A binder for this site has to cover exposed hydrocarbon while accommodating the charged and polar groups around it, which give up water when a partner arrives. The target is a lipid/polyisoprenoid-binding YceI-like domain-containing protein from Verrucomicrobiota, and the binder is a helical minibinder of 69 residues. Structures and outcomes alike are computed, not measured, with each mutation's effect inferred from a model's assessment of the interface.

Target sequence: MKPLTLVLELISAFVLSANAAETFKLDPVHSFVLFSVQHLGIANTYGRFNDISGTVVFDRDSPSKSSVELSVPVESLDTHNSIRERSLKSPDFFDAKQFPTMTFKSTKVEGSGETLKVSGDLTIHGVTKPLTVDFKKGGEGKGVFGEMRGGGETRFTIKRSDFGMNFEQGEVGNEVTIILSVEGIKK

Starting binder: MELEAVRANVQDILDDYGFSPADAKQLVDDAGPTYEAYVAEKGEPRGLNPAEERAVAKKILGLALVDYI

Co-folded model of the target and the binder:
């Protein structure tokens, strides 16, 4: 019995060990970036970004090895009003010509079960700030073509002034409520 | 500052921002009543150089935009 044969069997067993890490690509058709901000302190104005892309690596056995990367084109802004949309994309707000994308890159994922604590770097208007959110996991299941899908939702607030967007702060609210609902397809 | 100067500067800002002709026309039309209300409350700006006139027009545009944003 050769020592090399025993080493190969141990290596093979190690290589065949289960790995819980799974990679999901966001499905843009079933992923939503919604926001609201107060108008004149009276009522909320709602909008969305129609495009989102990203990759989620989820490690069921070791959630701290999980990661999230998201990208949202500012030009996908949709508020059902062309004047508002052009104003928001102008140098007074997002300045989409200079800063065409918003991004989130996770730095830490904690927790298990139905709620995960996701920390990361949020970049808007060329300004990067730390953000921590509670992500409520949704269901998992097969799509109609047998693909595996997973998803969830988070709701959080930001202050647009933290990202250098100060125009008309007295009339358009500083706090922006965001709902991010994502569905991904397992690669 | 003359209303016509306000409208011309607002148009120039809107062109720089890439507004469609239809949306720009609407905001330039809104700039008139907006400036008149501004003058009624704050007084008419006087003795302005071109850069100061553009700054006033920018403020008037901002006030008019509040009804949309």
């Amino acid at each position: 019995m050769k020592p090399l044969t025993l080493v190969l069997e141990l290596i093979s067993a190690f290589v065949l060990s289960a790995n819980a890490a799974e990679t999901f690509k966001l499905d843009p058709v079933h992923s939503f970036v919604l926001f609201s901000v107060q108008h004149l302190g009276i009522a909320n104005t709602y909008g969305r970004f129609n495009d989102i892309s990203g990759t989620v690596v989820f490690d069921r056995d070791s959630p701290s090895k999980s990661s999230v990367e998201l990208s949202v084109p500012v030009e996908s802004l949709d508020t059902h009003n062309s004047i508002r949309e052009r104003s928001l994309k102008s140098p007074d707000f997002f300045d989409a010509k200079q800063f065409p994308t918003m991004t989130f890159k996770s730095t830490k994922v904690e927790g298990s079960g139905e709620t995960l604590k996701v920390s990361g770097d949020l970049t808007i208007h060329g300004v990067t700030k730390p953000l921590t959110v509670d992500f409520k996991k949704g269901g998992e299941g097969k799509g109609v073509f047998g693909e595996m899908r997973g998803g969830g939702e988070t709701r959080f607030t930001i202050k647009r002034s933290d990202f250098g967007m100060n125009f008309e702060q007295g009339e358009v609210g500083n706090e922006v409520t965001i709902i991010l609902s994502v569905e991904g397809i397992k690669k | 500052m003359e209303l016509e100067a306000v409208r011309a500067n607002v148009q120039d800002i809107l062109d720089d921002y890439g507004f469609s002709p239809a949306d720009a026309k609407q905001l330039v039309d809104d700039a008139g009543p907006t400036y008149e209300a501004y003058v009624a409350e704050k007084g008419e700006p006087r003795g302005l150089n071109p850069a100061e006139e553009r700054a006033v027009a920018k403020k008037i545009l901002g006030l008019a935009l509040v009804d949309y944003i």

The site includes a short target helix carrying Ser82, Ile83, Arg84, Arg86, Ser87 and Leu88, followed by a loop with Ser90, Pro91, Asp92 and Phe93. Another target loop supplies Phe167, Glu168, Glu171 and Val172. Each step makes one mutation in the best design so far and is judged against that design.

We begin with Ile69Met at the binder's C-terminus, where isoleucine rests against the target's Arg84, Phe93 and Val172. The mutant is a better predicted binder and is carried forward. Methionine keeps those partners, reaches target Leu88 and forms a backbone hydrogen bond with target Thr45. Its longer, unbranched chain probably fits this largely nonpolar recess more fully. Elsewhere, binder Lys59 gains a salt bridge to target Glu168, while binder Val66 loses touch with target Leu40.

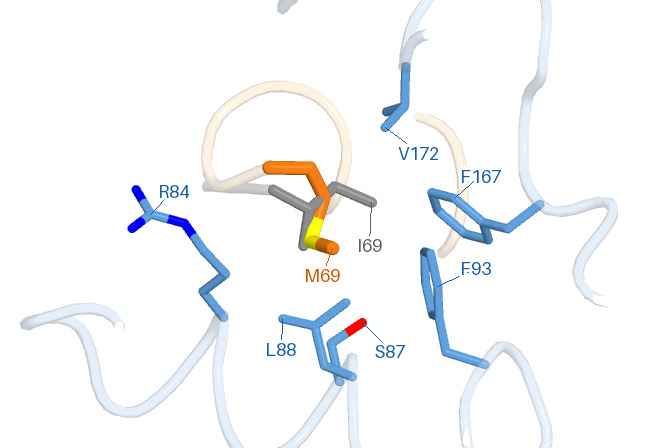
Ile69Met near Arg84, Leu88, Phe93 and Val172, with the old side chain in gray, the new one in orange and target residues in blue. The close-ups each come from a single predicted structure, whose polar contacts are dashed; the description keeps to bonds found in a majority of the models.

Next door, in the binder's third helix, comes Tyr68His. The tyrosine lies against target Ile83 and has a backbone hydrogen bond with target Arg84. The calculation disfavors the change. Histidine retains both interactions, but its smaller, more polar ring may cover the isoleucine less well. The Lys59 salt bridge also disappears, although Val66 regains target Leu40.

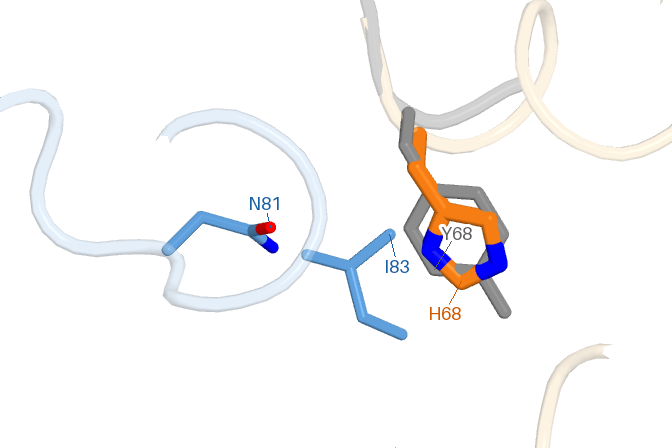
Tyr68His beside the target's Asn81 and Ile83.

Tyr17Ala takes us to the first helix, where tyrosine lies along the target's Ser90, Pro91 and Asp92 and hydrogen-bonds to the aspartate. The result is a poorer predicted binder. Alanine only grazes target Arg86, and a new contact between binder Val66 and target Phe167 does not compensate. Tyrosine likely suits this loop because it offers both a flat face for proline and a hydroxyl for a carboxylate.

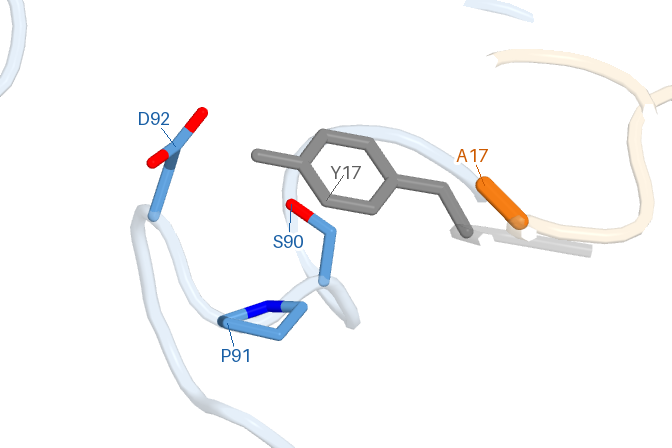
Tyr17Ala with the target's Ser90, Pro91 and Asp92.

In the third helix, Asp67Tyr replaces a residue that just brushes target His39. The calculation is essentially indifferent, and aspartate stays. Tyrosine makes no more of His39 than aspartate does, which suggests that a large ring adds little where it has no surface to cover.

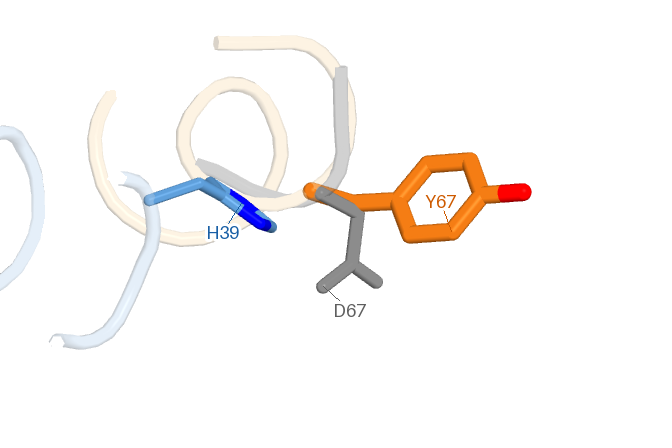
Asp67Tyr near the target's His39.

Phe19Val alters the loop between the binder's first two helices, where the phenyl ring sits against Ile83, Arg86 and Ser87 of the target helix. This mutation is strongly disfavored by the calculation. The model cannot place the mutant reliably, so there are no new contacts to interpret. Valine is plausibly too short to stand in for the ring.

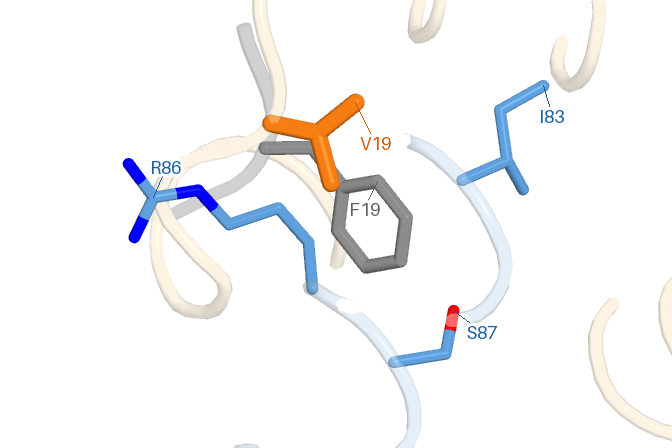
Phe19Val with the target's Ile83, Arg86 and Ser87.

Now consider Val66Arg in the third helix. Valine touches the target's Glu168 and Glu171 and shares a backbone hydrogen bond with its His39. Arginine makes a poorer predicted binder. It contacts only Glu171, without forming a salt bridge, and the bond to His39 is gone. Binder Met69 picks up target Ser87 but loses its bond to Thr45, and the Lys59 salt bridge breaks. The long side chain seems to unsettle this end of the binder, so nearby acids are no guarantee that a positive charge will help.

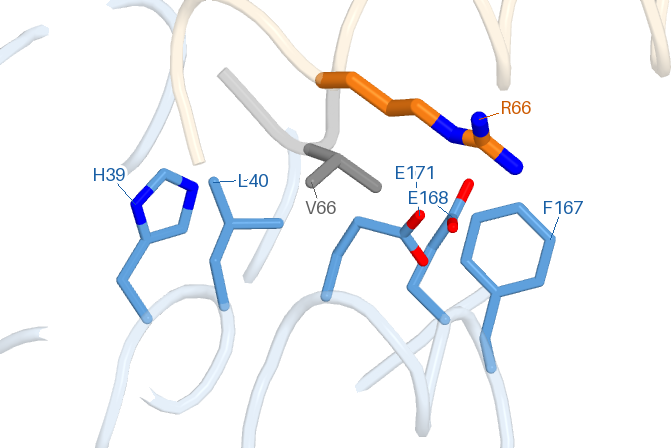
Val66Arg among the target's His39, Leu40, Phe167, Glu168 and Glu171.

Asp23His lies in the second helix, where aspartate hydrogen-bonds to target Ser82 and leans on target Ile83. The calculation disfavors it. Histidine touches both residues but makes no hydrogen bond, and binder Gln26 comes away from Ile83. Ser82 is at the start of the target helix, where a compact, negatively charged group is often well accommodated, and that may be what histidine lacks.

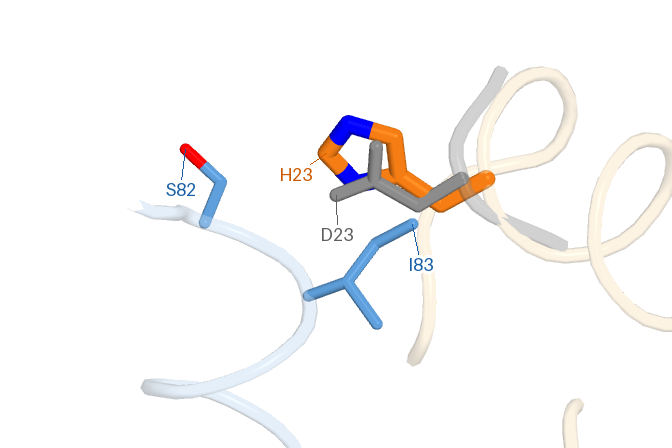
Asp23His beside the target's Ser82 and Ile83.

With Phe19Gln we return to the ring that covers the target's Ile83, Arg86 and Ser87. The mutant is a much poorer predicted binder. Glutamine hydrogen-bonds to the backbone of Ile83 and stays against Arg86, but no longer packs with Ile83 or Ser87. A polar bond apparently cannot repay the loss of a broad nonpolar face.

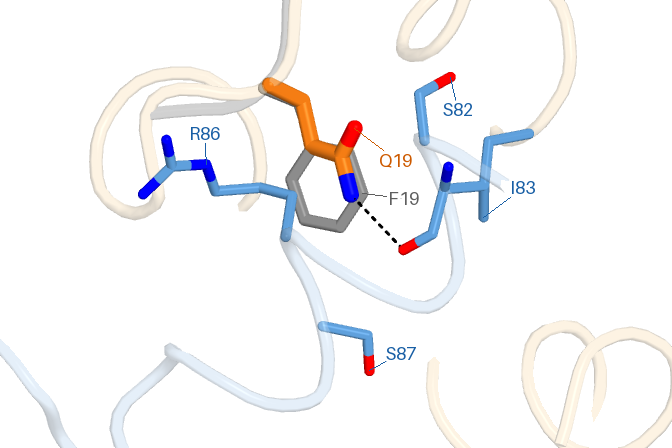
Phe19Gln with the target's Ser82, Ile83, Arg86 and Ser87.

Phe19Gly removes the side chain from that same patch of target helix altogether. It too is heavily disfavored by the calculation. Glycine scarcely reaches target Arg86, which instead touches binder Leu14 and forms backbone hydrogen bonds with binder Leu14 and Gly18. These new interactions seem a poor substitute for the ring, and glycine may also loosen the loop.

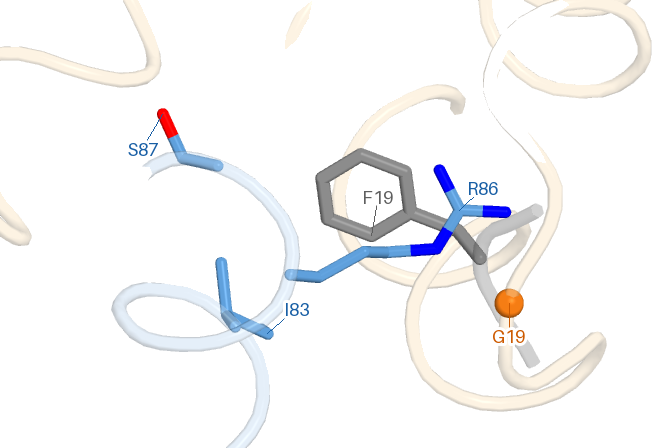
Phe19Gly with the target's Ile83, Arg86 and Ser87.

The next step is Leu65Pro. In the best design so far, this third-helix leucine contacts the target's Ser87 and Phe167. Proline gives a far poorer predicted binder, with no dependable docking arrangement. Lacking an amide hydrogen, it probably distorts the helix while also removing leucine's packing, and this step cannot separate the two effects.

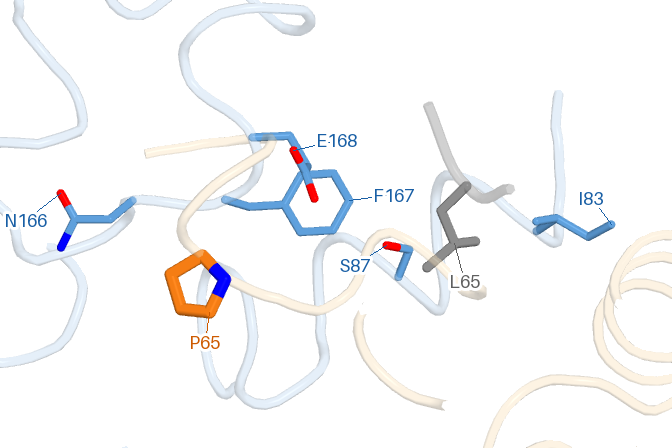
Leu65Pro, laid onto the earlier design's pose, near the target's Ile83, Ser87, Phe167 and Glu168.

Phe19Tyr adds a hydroxyl to the ring lying on the target's Ile83, Arg86 and Ser87. The mutant is about as good a predicted binder as before, and phenylalanine is kept. Tyrosine preserves the packing with Ile83 and Arg86 and hydrogen-bonds to the backbone of Ser87. The ring appears to be what matters, while the hydroxyl's bond may only offset the cost of leaving water.

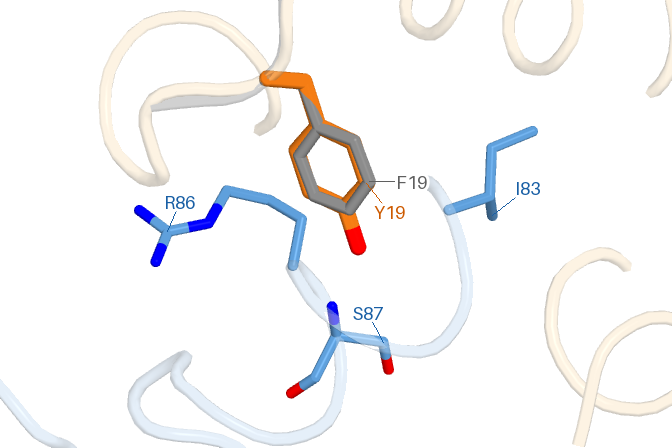
Phe19Tyr with the target's Ile83, Arg86 and Ser87.

Phe19Leu offers those same target residues a sizable aliphatic group in place of the ring. The calculation disfavors it by a wide margin. Leucine reaches only Arg86, and binder Tyr17 loses its packing with the target's Pro91 and Asp92, though Val66 recovers target Leu40. Taken together, the variants at position 19 suggest that hydrophobicity alone is insufficient and that a flat aromatic shape is needed.

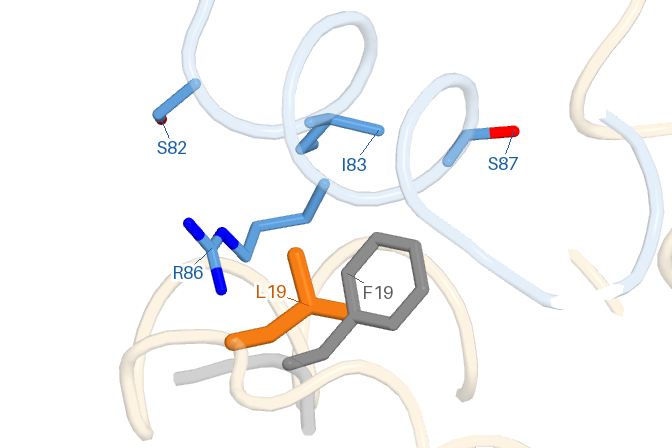
Phe19Leu with the target's Ser82, Ile83, Arg86 and Ser87.

Asp23Gln puts a longer, neutral amide where aspartate bonds to target Ser82 and touches target Ile83. The outcome is a poorer predicted binder. Yet glutamine keeps both interactions and adds a hydrogen bond to the Ser82 backbone, so the contacts do not explain the decline. As with histidine, the missing feature could be aspartate's charge or its short reach.

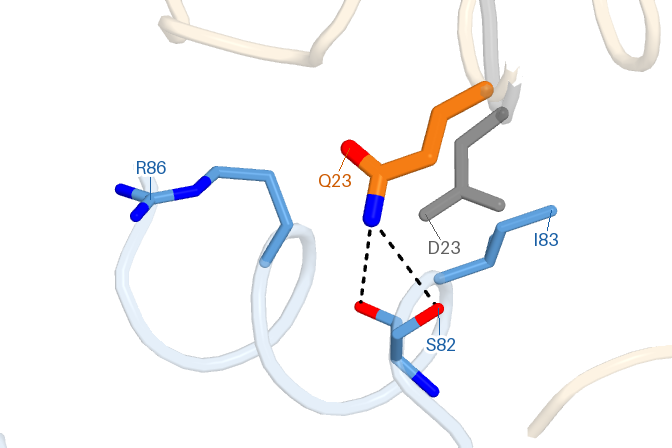
Asp23Gln with the target's Ser82, Ile83 and Arg86.

One turn along the second helix, Leu27Glu changes a residue that nestles against target Ile83. The calculation disfavors this sharply. Glutamate still touches Ile83, but it brings a carboxylate to a hydrocarbon surface that cannot replace its water. That cost is the likely explanation, and it shows how a contact can survive while its chemistry deteriorates.

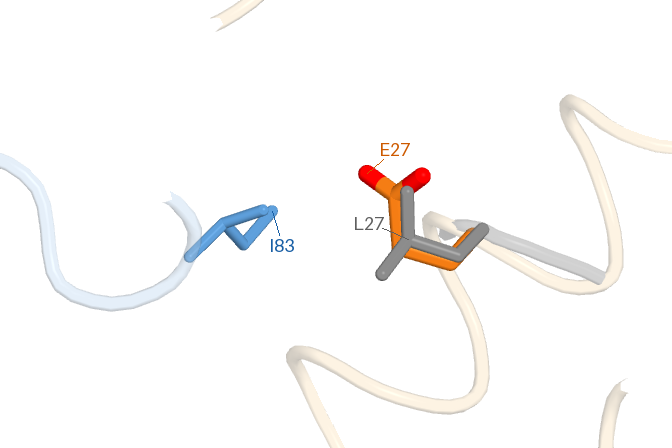
Leu27Glu against the target's Ile83.

Gly62Asn introduces a side chain in the third helix, where glycine has only marginal contact with the target's Phe167 and Glu168. This mutation is favored by the calculation and joins Met69 in the best design so far. Asparagine packs against both residues and hydrogen-bonds to Glu168. It probably fills an empty space while presenting an amide donor to the carboxylate.

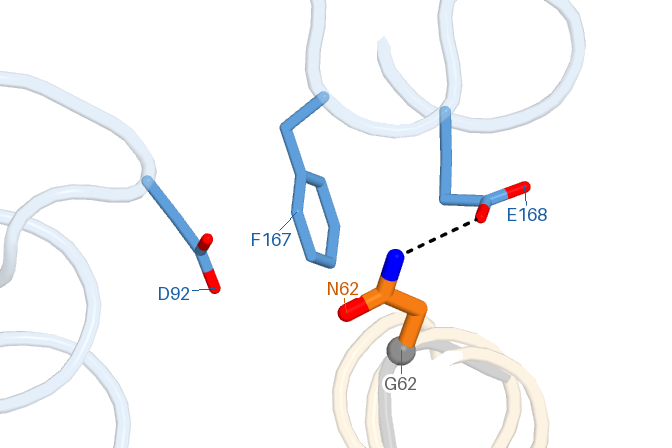
Gly62Asn with the target's Asp92, Phe167 and Glu168.

Asp23Tyr is made on this updated design, again replacing the aspartate that engages the target's Ser82 and Ile83. Tyrosine yields a poorer predicted binder. It lies against both residues without the hydrogen bond, and binder Gln26 loses Ile83, while Val66 gains target Phe167. Every replacement tried here is larger than aspartate and lacks its negative charge, so either property could be responsible.

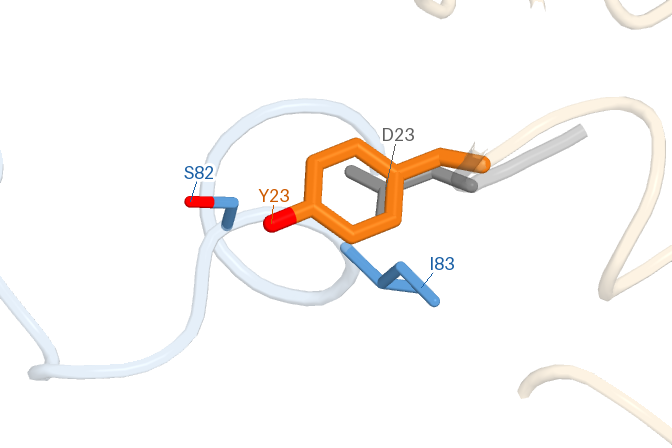
Asp23Tyr beside the target's Ser82 and Ile83.

The best design overall carries Ile69Met and Gly62Asn. It is a far better predicted binder than the starting design, and its interface is modelled with confidence.

Final binder: MELEAVRANVQDILDDYGFSPADAKQLVDDAGPTYEAYVAEKGEPRGLNPAEERAVAKKILNLALVDYM

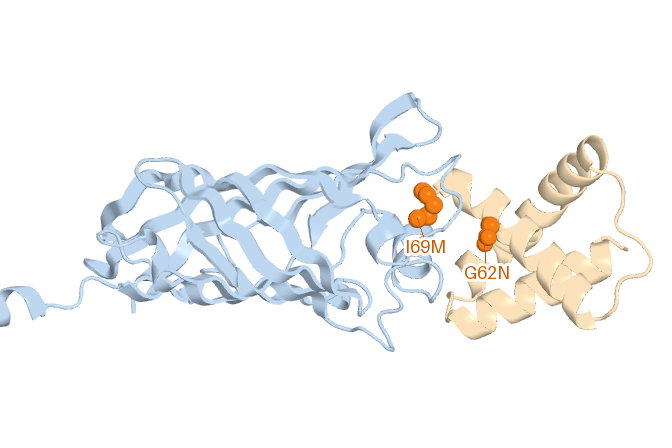
The final complex, with the target in pale blue, the binder in pale orange and the side chains that differ from the start as orange spheres.

What, then, does this target want? Around its Ile83, the predictions favor nonpolar cover from the binder: an aromatic ring at 19, either phenylalanine or tyrosine, with leucine at 27 and tyrosine at 68. They also favor leucine over proline at 65, against target Ser87 and Phe167, compact valine over arginine at 66, and a flexible methionine at 69 that reaches the target's Leu88, Phe93 and Val172.

At the polar margins, they favor binder Tyr17 on the loop containing target Pro91 and Asp92, the short acid Asp23 at target Ser82, and the amide of Asn62 at target Glu168. Binder Lys58 and Lys59 form modelled salt bridges with target Asp92 and Glu168, respectively, though neither is tested by mutation. Position 67 accepts tyrosine without predicted gain. The calculations argue against nonaromatic residues at 19, a negative charge at 27, larger neutral residues at 23 and proline within the third helix, and they suggest that an extra hydrogen bond helps little when it comes at the expense of fit.